# Designing a nanobody against an antibiotic biosynthesis monooxygenase

The target is an antibiotic biosynthesis monooxygenase from Bacteroidota, possibly one domain of it.

Target sequence: MDNQNKFTIIYSFKIFDNKDIEFIQCWKELTELIYKFEGSYGSKLHKVNDNLFIAYAQWPNKDVFNQSGNNLPKTANSLRQKMRECCVEIKKEFEMNSIVIDLLSDKQYNDI

Starting nanobody, numbered sequentially rather than by an antibody scheme: QVQLQESGGGLVQAGGSLRLSCAKSGRTFSTTRTGWFRQAPGKEREFVAAINLITGSTNYADSVKGRFTILRDKGMNTAYLQMNSLEPEDTAVYYCAAMGFSPNDLYFISFWGQGTQVTVSS

Computed backbone of the complex, before any changes:
Amino acid sequence: MDNQNKFTIIYSFKIFDNKDIEFIQCWKELTELIYKFEGSYGSKLHKVNDNLFIAYAQWPNKDVFNQSGNNLPKTANSLRQKMRECCVEIKKEFEMNSIVIDLLSDKQYNDI
Amino acid sequence: QVQLQESGGGLVQAGGSLRLSCAKSGRTFSTTRTGWFRQAPGKEREFVAAINLITGSTNYADSVKGRFTILRDKGMNTAYLQMNSLEPEDTAVYYCAAMGFSPNDLYFISFWGQGTQVTVSS
Repeated sequence: MDNQNKFTIIYSFKIFDNKDIEFIQCWKELTELIYKFEGSYGSKLHKVNDNLFIAYAQWPNKDVFNQSGNNLPKTANSLRQKMRECCVEIKKEFEMNSIVIDLLSDKQYNDI
Repeated sequence: QVQLQESGGGLVQAGGSLRLSCAKSGRTFSTTRTGWFRQAPGKEREFVAAINLITGSTNYADSVKGRFTILRDKGMNTAYLQMNSLEPEDTAVYYCAAMGFSPNDLYFISFWGQGTQVTVSS
């Protein structure tokens, strides 16, 4: 039941006008480092509009998340700072302790 | 943990001026971005102004450019919002916000004060 213990965080990012492209690049690079060095299961970045993005970030469990942040290379510091300067606000919207039911599919019902 | 306290709100006539203050306490020297948001009744909270406390770089909402100025003190513990040429449409609760390091998170995140009321009478 590995999926039931997965820990998921929803973040929101409000972006200054004309900073969305730089934000996306910084977010991508930082998220790749977090995946490589901190033991996450990765993240998805969703666009609501040019000034608002939502990240769905997944971890094996809450303990791995709570102990993270100590293994990133020094380049992560500059990426966080650049990303911050793109943002009006960065907010942790939800910490979700488990996946109760997963019914996502990559195919429409009539295509299976 | 970061704590933010706003002051300087009140009632002013249109065309007048107010200066808001945001005092930071706790371990806030690593939180280098401070700003102001406002919320009028029945509306969503909107961005007003922000300053990087180390570099002095500023950002303003279009609706306040030329009228509002965000400033920092020498010690970088306090940010000010100088509001000139106030209009009735500026009436709102004004919130101080800071972006700082949150333990166990890999991003800077925003922290909020309690708000101070600004009322501009016509």

Every structure and binding outcome here is a computed prediction, not a measurement.

## 1. Asn52Arg + Met99Tyr + Ser110Phe

Problem. The binder's Asn52 (CDR2) hydrogen-bonds to target Glu85. In CDR3, Met99 lies against target Arg84, Cys87, Val88 and Glu89, and Ser110 hydrogen-bonds to the target's Ile90 backbone. What happens when all three grow?

Solution. The mutant ranks far lower than the starting design, which remains the running best. No reliable pose emerges. Crowding is plausible, but no single substitution can be blamed.

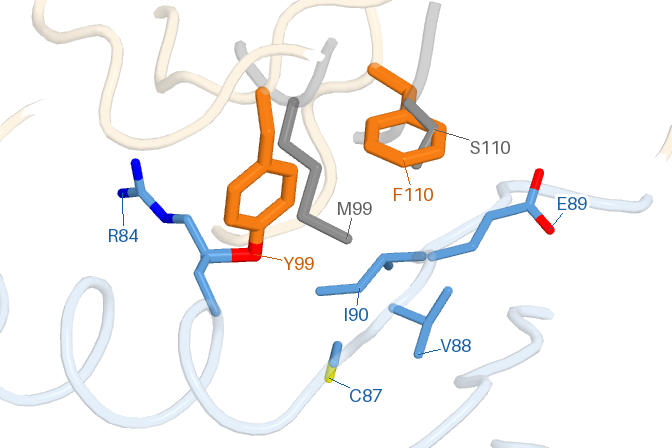
Met99Tyr + Ser110Phe near target Arg84, Val88 and Ile90, with old side chains gray, new ones orange and target residues blue. Dashes in these pictures mark polar contacts in a single prediction; the text follows the consensus of the predictions, so the two can differ.

## 2. Arg33Met + Leu106Val + Ile109Lys

Problem. Binder Arg33 (CDR1) touches target Phe16, hydrogen-bonds to the Arg84 backbone and forms a salt bridge with Glu85. In CDR3, Leu106 meets target Ile34 and Trp59, while Ile109 grazes Ile90. How does this combination fare?

Solution. It is predicted to diminish binding. The placement is uncertain, though shortening residue 106 may cost hydrophobic contact.

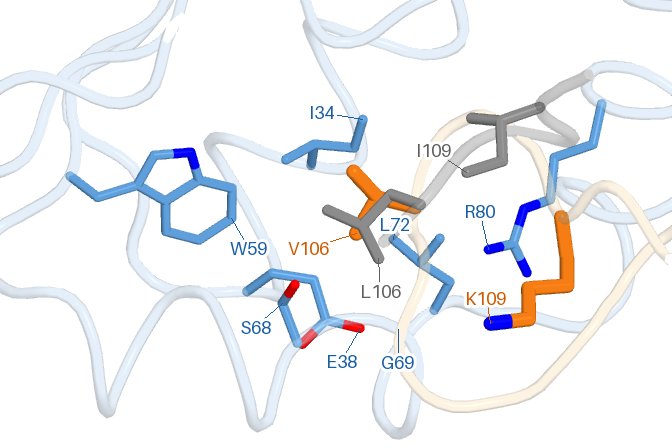
Leu106Val + Ile109Lys, with target Ile34, Trp59 and Ser68.

## 3. Asn52Lys + Tyr107Asp

Problem. Binder Asn52 bonds to target Glu85. Tyr107 (CDR3) nestles among target Tyr11, Phe13, Leu30 and Met83 and hydrogen-bonds to Trp27. What do charges do here?

Solution. The modelled interaction gets much weaker, with no dependable pose. Aspartate probably suits that hydrophobic pocket poorly, since burying a charge means stripping away its water.

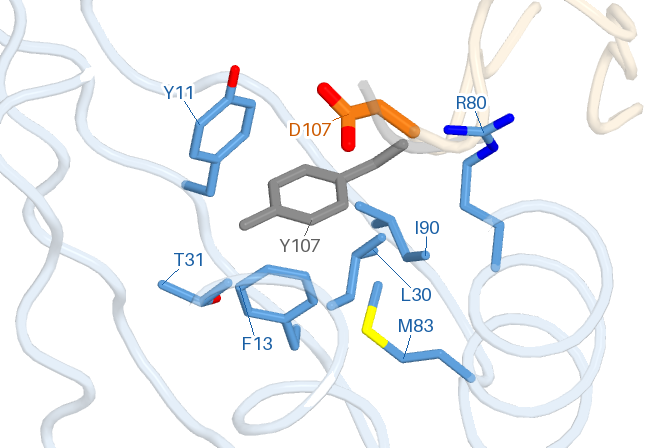
Tyr107Asp overlaid on the earlier pose, near target Tyr11, Phe13, Leu30 and Met83.

## 4. Asn59Glu + Met99Asn + Ile109Trp

Problem. Binder Asn59 (CDR2) rests on target Phe16, Met99 spans Arg84 and Cys87 to Glu89, and Ile109 brushes Ile90. What follows from an acid, an amide and a large ring?

Solution. This mutant is far less likely to bind, by the model. Without a trustworthy structure, the cause stays open.

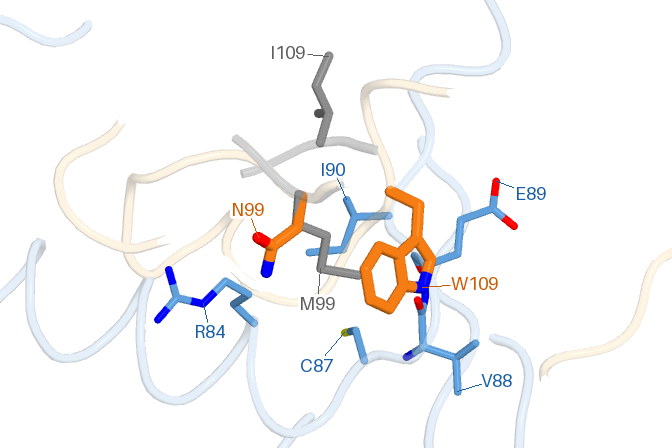
Met99Asn + Ile109Trp overlaid on the earlier pose, beside target Arg84, Val88 and Ile90.

## 5. Leu106Phe + Ser110Glu

Problem. Binder Leu106 contacts target Ile34 and Trp59, and Ser110 bonds to the Ile90 backbone. How do longer side chains compare?

Solution. The pair is predicted to destabilize the complex, and its pose is unresolved. Phenylalanine may be too bulky, or glutamate may disturb the backbone pairing.

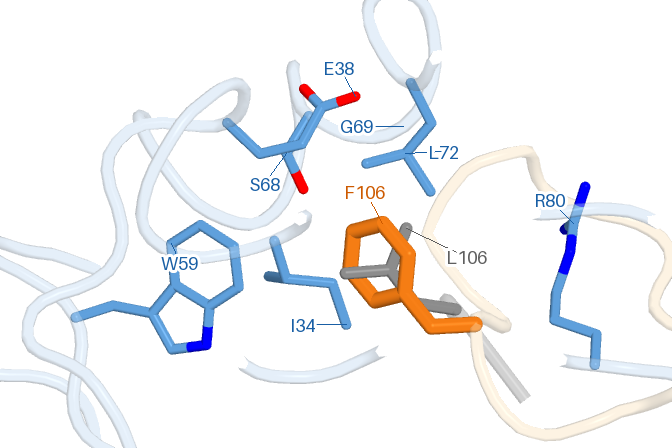
Leu106Phe, with target Ile34, Trp59 and Leu72.

## 6. Arg33Met + Asn59Asp + Ser110Gly

Problem. Binder Arg33 engages target Phe16, Arg84 and Glu85, Asn59 touches Phe16, and Ser110 bonds to Ile90. What is the effect of replacing all three?

Solution. The mutant ranks lower, and the model cannot place it securely. Glycine might loosen CDR3, but nothing isolates that effect.

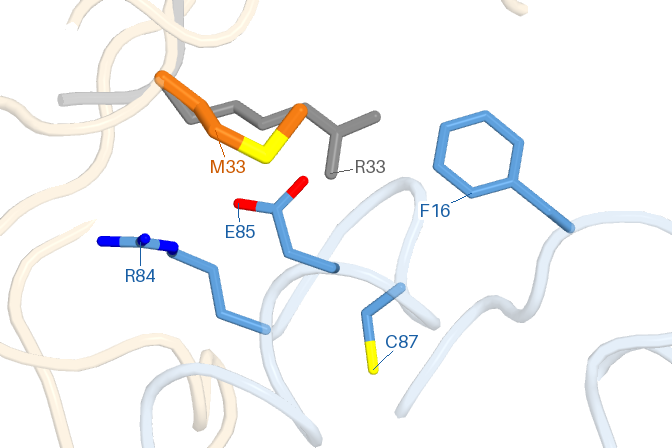
Arg33Met overlaid on the earlier pose, near target Phe16, Arg84 and Glu85.

## 7. Tyr107His + Phe108Leu

Problem. Binder Tyr107 fills the target pocket around Phe13 and Met83, while Phe108 (CDR3) lies along target Arg80, Gln81 and Arg84. What if both shrink?

Solution. Predicted binding diminishes sharply, with no convincing pose. Histidine, smaller and more polar than tyrosine, may fill the pocket badly.

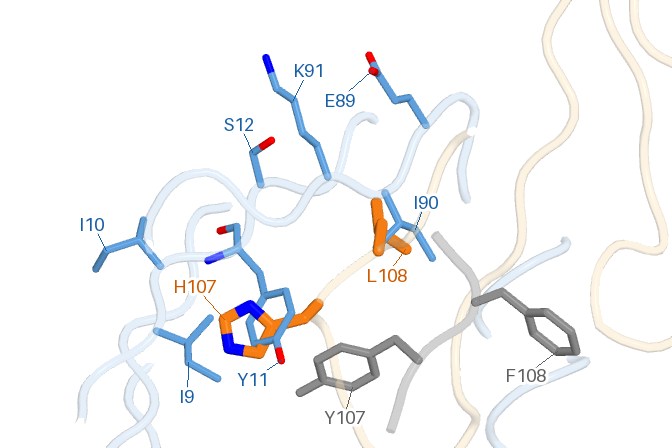
Tyr107His + Phe108Leu overlaid on the earlier pose, with target Tyr11, Glu89 and Ile90.

## 8. Thr32Ile + Arg33Thr + Tyr107His

Problem. Binder Thr32 (CDR1) skims target Arg84, Arg33 pairs with Glu85, and Tyr107 occupies the pocket. How does histidine do in this company?

Solution. The mutant ranks far lower and lacks a settled pose. Every Tyr107 replacement has accompanied a large drop, suggesting that the tyrosine is an anchor, though it is never changed alone.

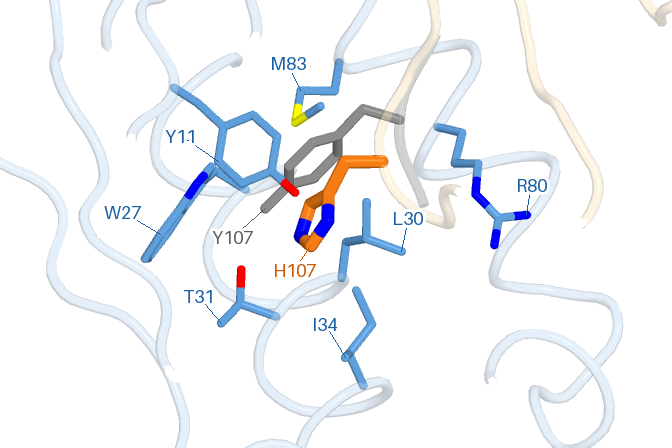
Tyr107His, with target Tyr11, Trp27, Leu30 and Met83.

## 9. Met99Asp + Leu106Pro

Problem. Binder Met99 covers target Arg84 and Cys87 to Glu89, and Leu106 leans on Ile34 and Trp59. What do aspartate and proline bring?

Solution. The modelled interaction gets weaker, and the pose is doubtful. Aspartate could be repelled by target Glu89, and proline could distort the loop.

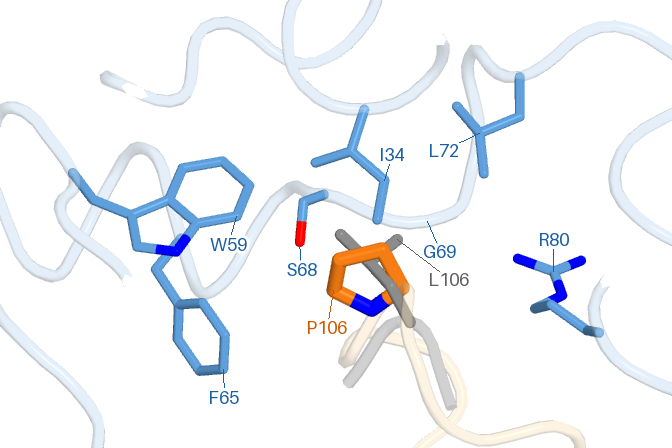
Leu106Pro, with target Ile34, Trp59 and Phe65.

## 10. Asp105Glu

Problem. Binder Asp105 (CDR3) forms a salt bridge with target Lys92. What does one extra methylene do?

Solution. It is predicted to boost binding, and this mutant becomes the running best. Glu105 has no consistent target partner. Binder Arg33 gains packing on target Arg84 but loses its Glu85 salt bridge, and binder Trp112 loses a hydrogen bond to target Glu89. These contacts do not explain the gain.

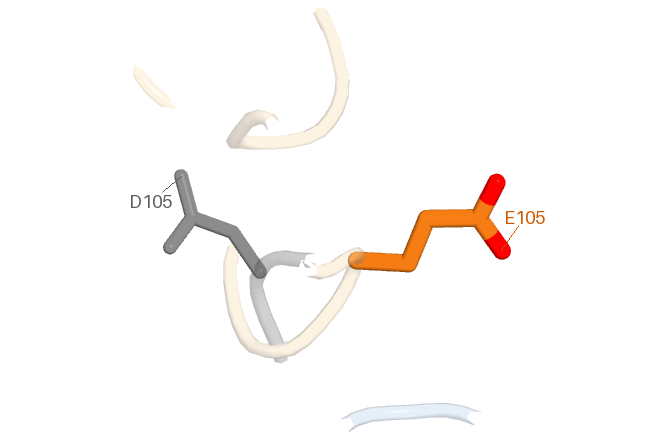
Asp105Glu with the old binder overlaid on the new pose, and no target residue near enough to draw.

## 11. Thr32Val

Problem. Binder Thr32 only grazes target Arg84. What if its hydroxyl becomes a methyl?

Solution. The mutant ranks lower than the running best. Val32 packs against target Arg84, and binder Arg33 and Trp112 gain hydrogen bonds to target Val88 and Glu89. However, Arg33 stops packing on Arg84, and binder Asn59 leaves target Phe16. In this setting, the losses apparently outweigh the gains.

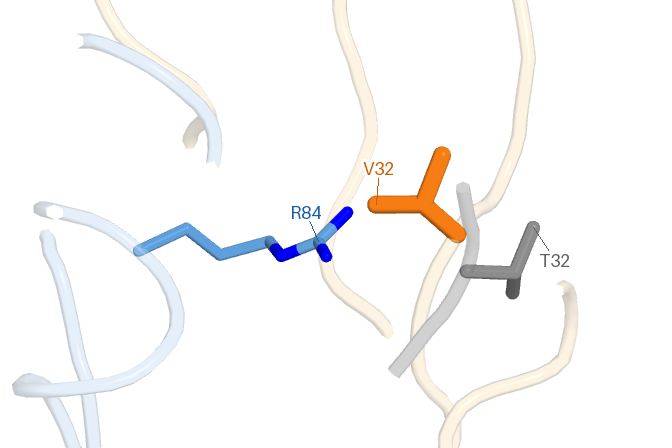
Thr32Val beside target Arg84.

## 12. Phe108Val

Problem. Binder Phe108 lies across target Arg80, Gln81 and Arg84. How does a small, branched side chain compare?

Solution. Valine is predicted to destabilize the complex greatly, leaving no reliable pose. With the rest of this binder unchanged, the ring's broad contact seems to be needed.

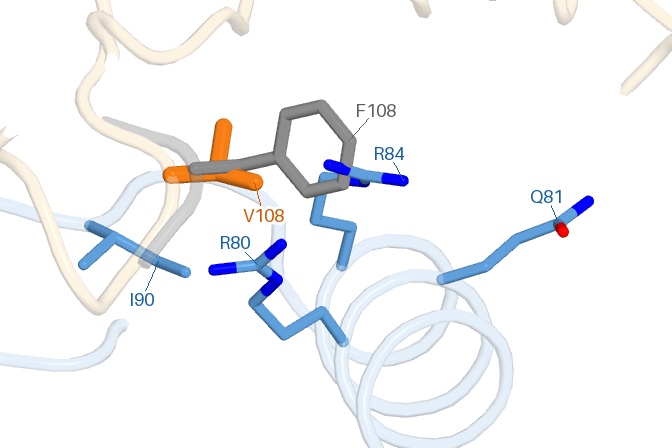
Phe108Val, with target Arg80, Gln81 and Arg84.

## 13. Leu106Pro

Problem. Binder Leu106 now touches target Ile34, Trp59 and Ser68. What does proline do by itself?

Solution. The modelled interaction gets far weaker. Pro106 keeps target Ile34, reaches Phe65 and makes a backbone hydrogen bond to Arg80, but leaves Trp59 and Ser68. Binder Glu105 and Tyr107 gain bonds to target Tyr11 and Trp27, while Arg33 loses its hold on Arg84. Proline's rigid backbone may reshape the loop at a cost the new contacts cannot repay.

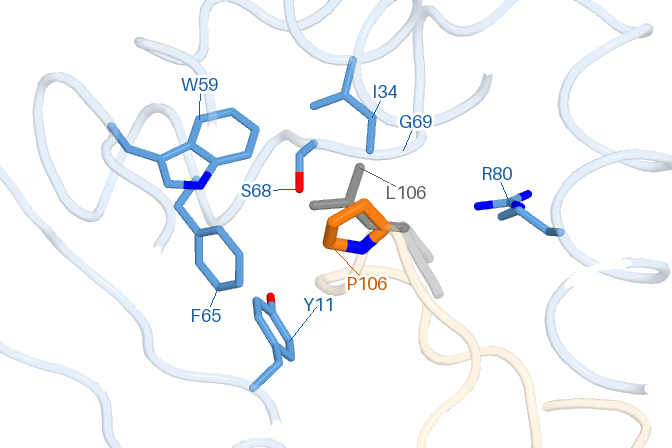
Leu106Pro among target Ile34, Trp59, Phe65 and Arg80.

## 14. Arg33Met + Asn52Ser + Phe108Val

Problem. Binder Arg33 contacts target Phe16 and Arg84 and bonds to the backbone at Arg84 and Cys87. Asn52 bonds to target Glu85, and Phe108 covers Arg80, Gln81 and Arg84. What happens when all three become smaller?

Solution. The combination is predicted to boost binding greatly and becomes the running best. Met33 lies against target Arg84 and Glu85, Ser52 keeps the Glu85 bond, and Val108 touches Arg80 and Arg84, with a backbone bond to Arg84. Binder Thr32 gains target Gln81. Meanwhile, binder Met99 leaves target Cys87 and Glu89, Ser110 loses its backbone pairing with Ile90, and binder Asp62 nears the similarly charged target Asp17.

Phe108Val alone ranked far lower, so the substitutions evidently depend on each other, perhaps letting the binder settle differently against the helix around target Arg84.

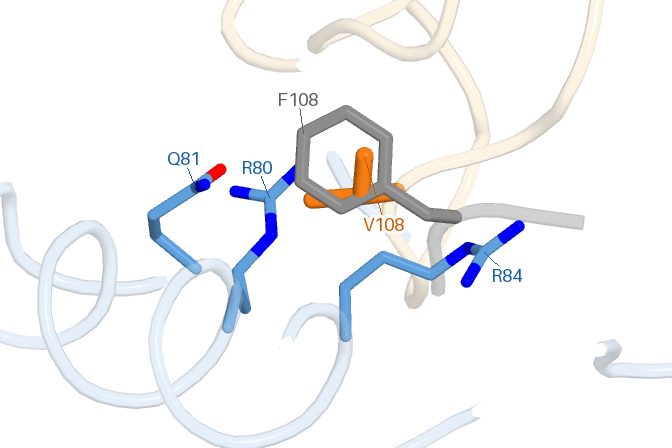
Phe108Val near target Arg80, Gln81 and Arg84.

## 15. Ser110Thr

Problem. Binder Ser110 now hydrogen-bonds to target Arg84. Does an added methyl matter?

Solution. Predicted binding is essentially unchanged, and the running best keeps serine. Thr110 preserves the bond, presumably through its hydroxyl, although binder Leu106 and Val108 lose backbone bonds to target Arg80 and Arg84.

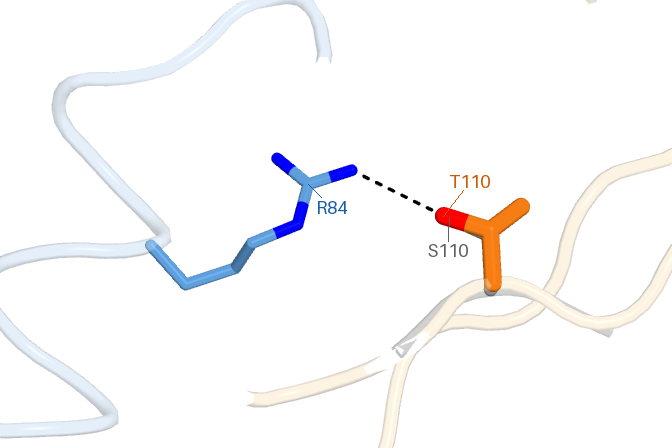
Ser110Thr beside target Arg84.

## 16. Thr32Val + Leu106Ile

Problem. Binder Thr32 now touches and hydrogen-bonds to target Gln81. Leu106 contacts target Ile34, Trp59 and Ser68, and its backbone bonds to Arg80. How do these similarly sized replacements fare?

Solution. They are predicted to stabilize the complex, giving a new running best. Val32 still packs on Gln81, without the bond, and Ile106 retains only Ile34 and Ser68. Binder Ile54 gains target Gln81, and Glu105 pairs backbones with target Ser68, which may account for the improvement. Neither substitution can claim it alone, and Thr32Val ranked lower when residue 32 faced Arg84.

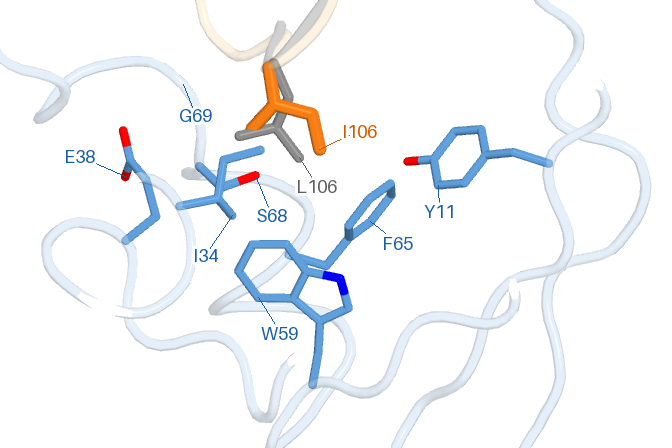
Leu106Ile, with target Ile34, Trp59 and Ser68.

## 17. Ser52Asn + Phe101Leu + Val108Trp

Problem. Binder Ser52 bonds to target Glu85, Phe101 (CDR3) rests on Asn77 and Arg80, and Val108 meets Arg80 and Arg84. What comes of redistributing their bulk?

Solution. The mutant is much less likely to bind, by the model. The pose shifts, and Asn52 and Leu101 only brush Glu85 and Arg80, respectively. Trp108 keeps the packing but not the backbone bond to Arg84. Some contacts appear elsewhere, but binder Met33, Ile54 and Asn104 lose contacts with target Glu85, Gln81 and Asn70. Tryptophan may push the binder out of position.

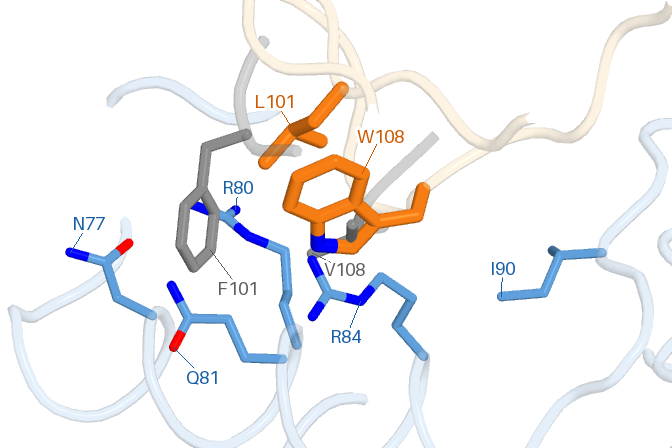
Val108Trp + Phe101Leu, with target Asn77, Arg80 and Arg84.

## 18. Asn59Lys

Problem. Binder Asn59 sits against target Phe16. What does a positive charge do there?

Solution. It ranks far lower, so the running best stands. Lys59 still touches Phe16 but approaches target Lys19, and binder Asn104 and Val108 lose backbone bonds to target Asn70 and Arg84. Repulsion between the lysines is a likely cause.

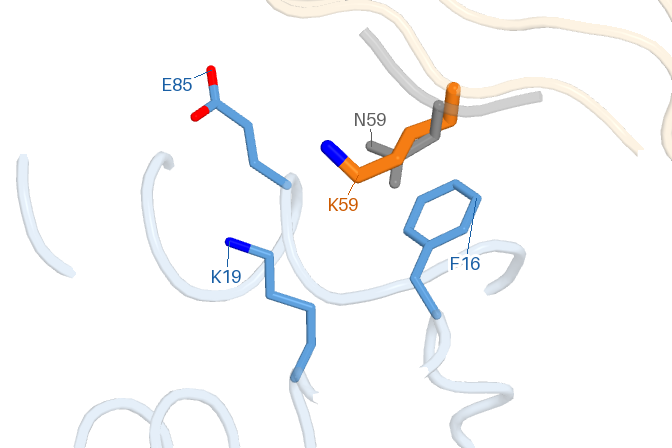
Asn59Lys, with target Phe16, Lys19 and Glu85.

## The final design

Mutant 16 is the overall best, ranking far higher than the start with a confidently predicted interface. It carries Thr32Val + Arg33Met + Asn52Ser + Asp105Glu + Leu106Ile + Phe108Val.

Final sequence: QVQLQESGGGLVQAGGSLRLSCAKSGRTFSTVMTGWFRQAPGKEREFVAAISLITGSTNYADSVKGRFTILRDKGMNTAYLQMNSLEPEDTAVYYCAAMGFSPNEIYVISFWGQGTQVTVSS

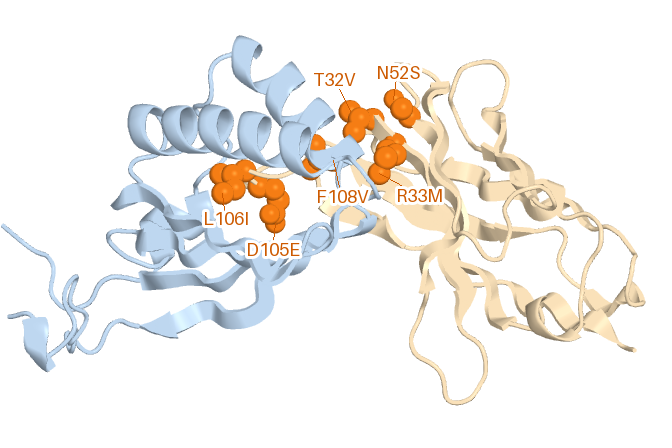
The final complex, with the target pale blue, the binder pale orange and substituted side chains as orange spheres.

## What this target wants

The predictions favor a hydrophobic CDR3 tip: Tyr107 among target Tyr11, Phe13, Leu30, Met83 and Ile90, and isoleucine or leucine at 106 against target Ile34. Binder Asn104 and Glu105 secure the loop with hydrogen bonds to target Asn70, Ser68 and Arg80.

Along the target helix from Asn77 to Glu85, they favor nonpolar packing from binder Val32, Met33, Ile54, Met99, Phe101 and Val108, with small hydroxyl side chains at 52 and 110 bonding to target Glu85 and Arg84. Framework Phe37 and Phe47 cover target Val88, and Arg45 pairs with target Glu89.

They disfavor proline at binder position 106, lysine at 59 and, on evidence from combined substitutions, smaller polar residues at 107. Valine at 32 or 108 is favored only in combination, so each substitution is best judged together with its neighbours.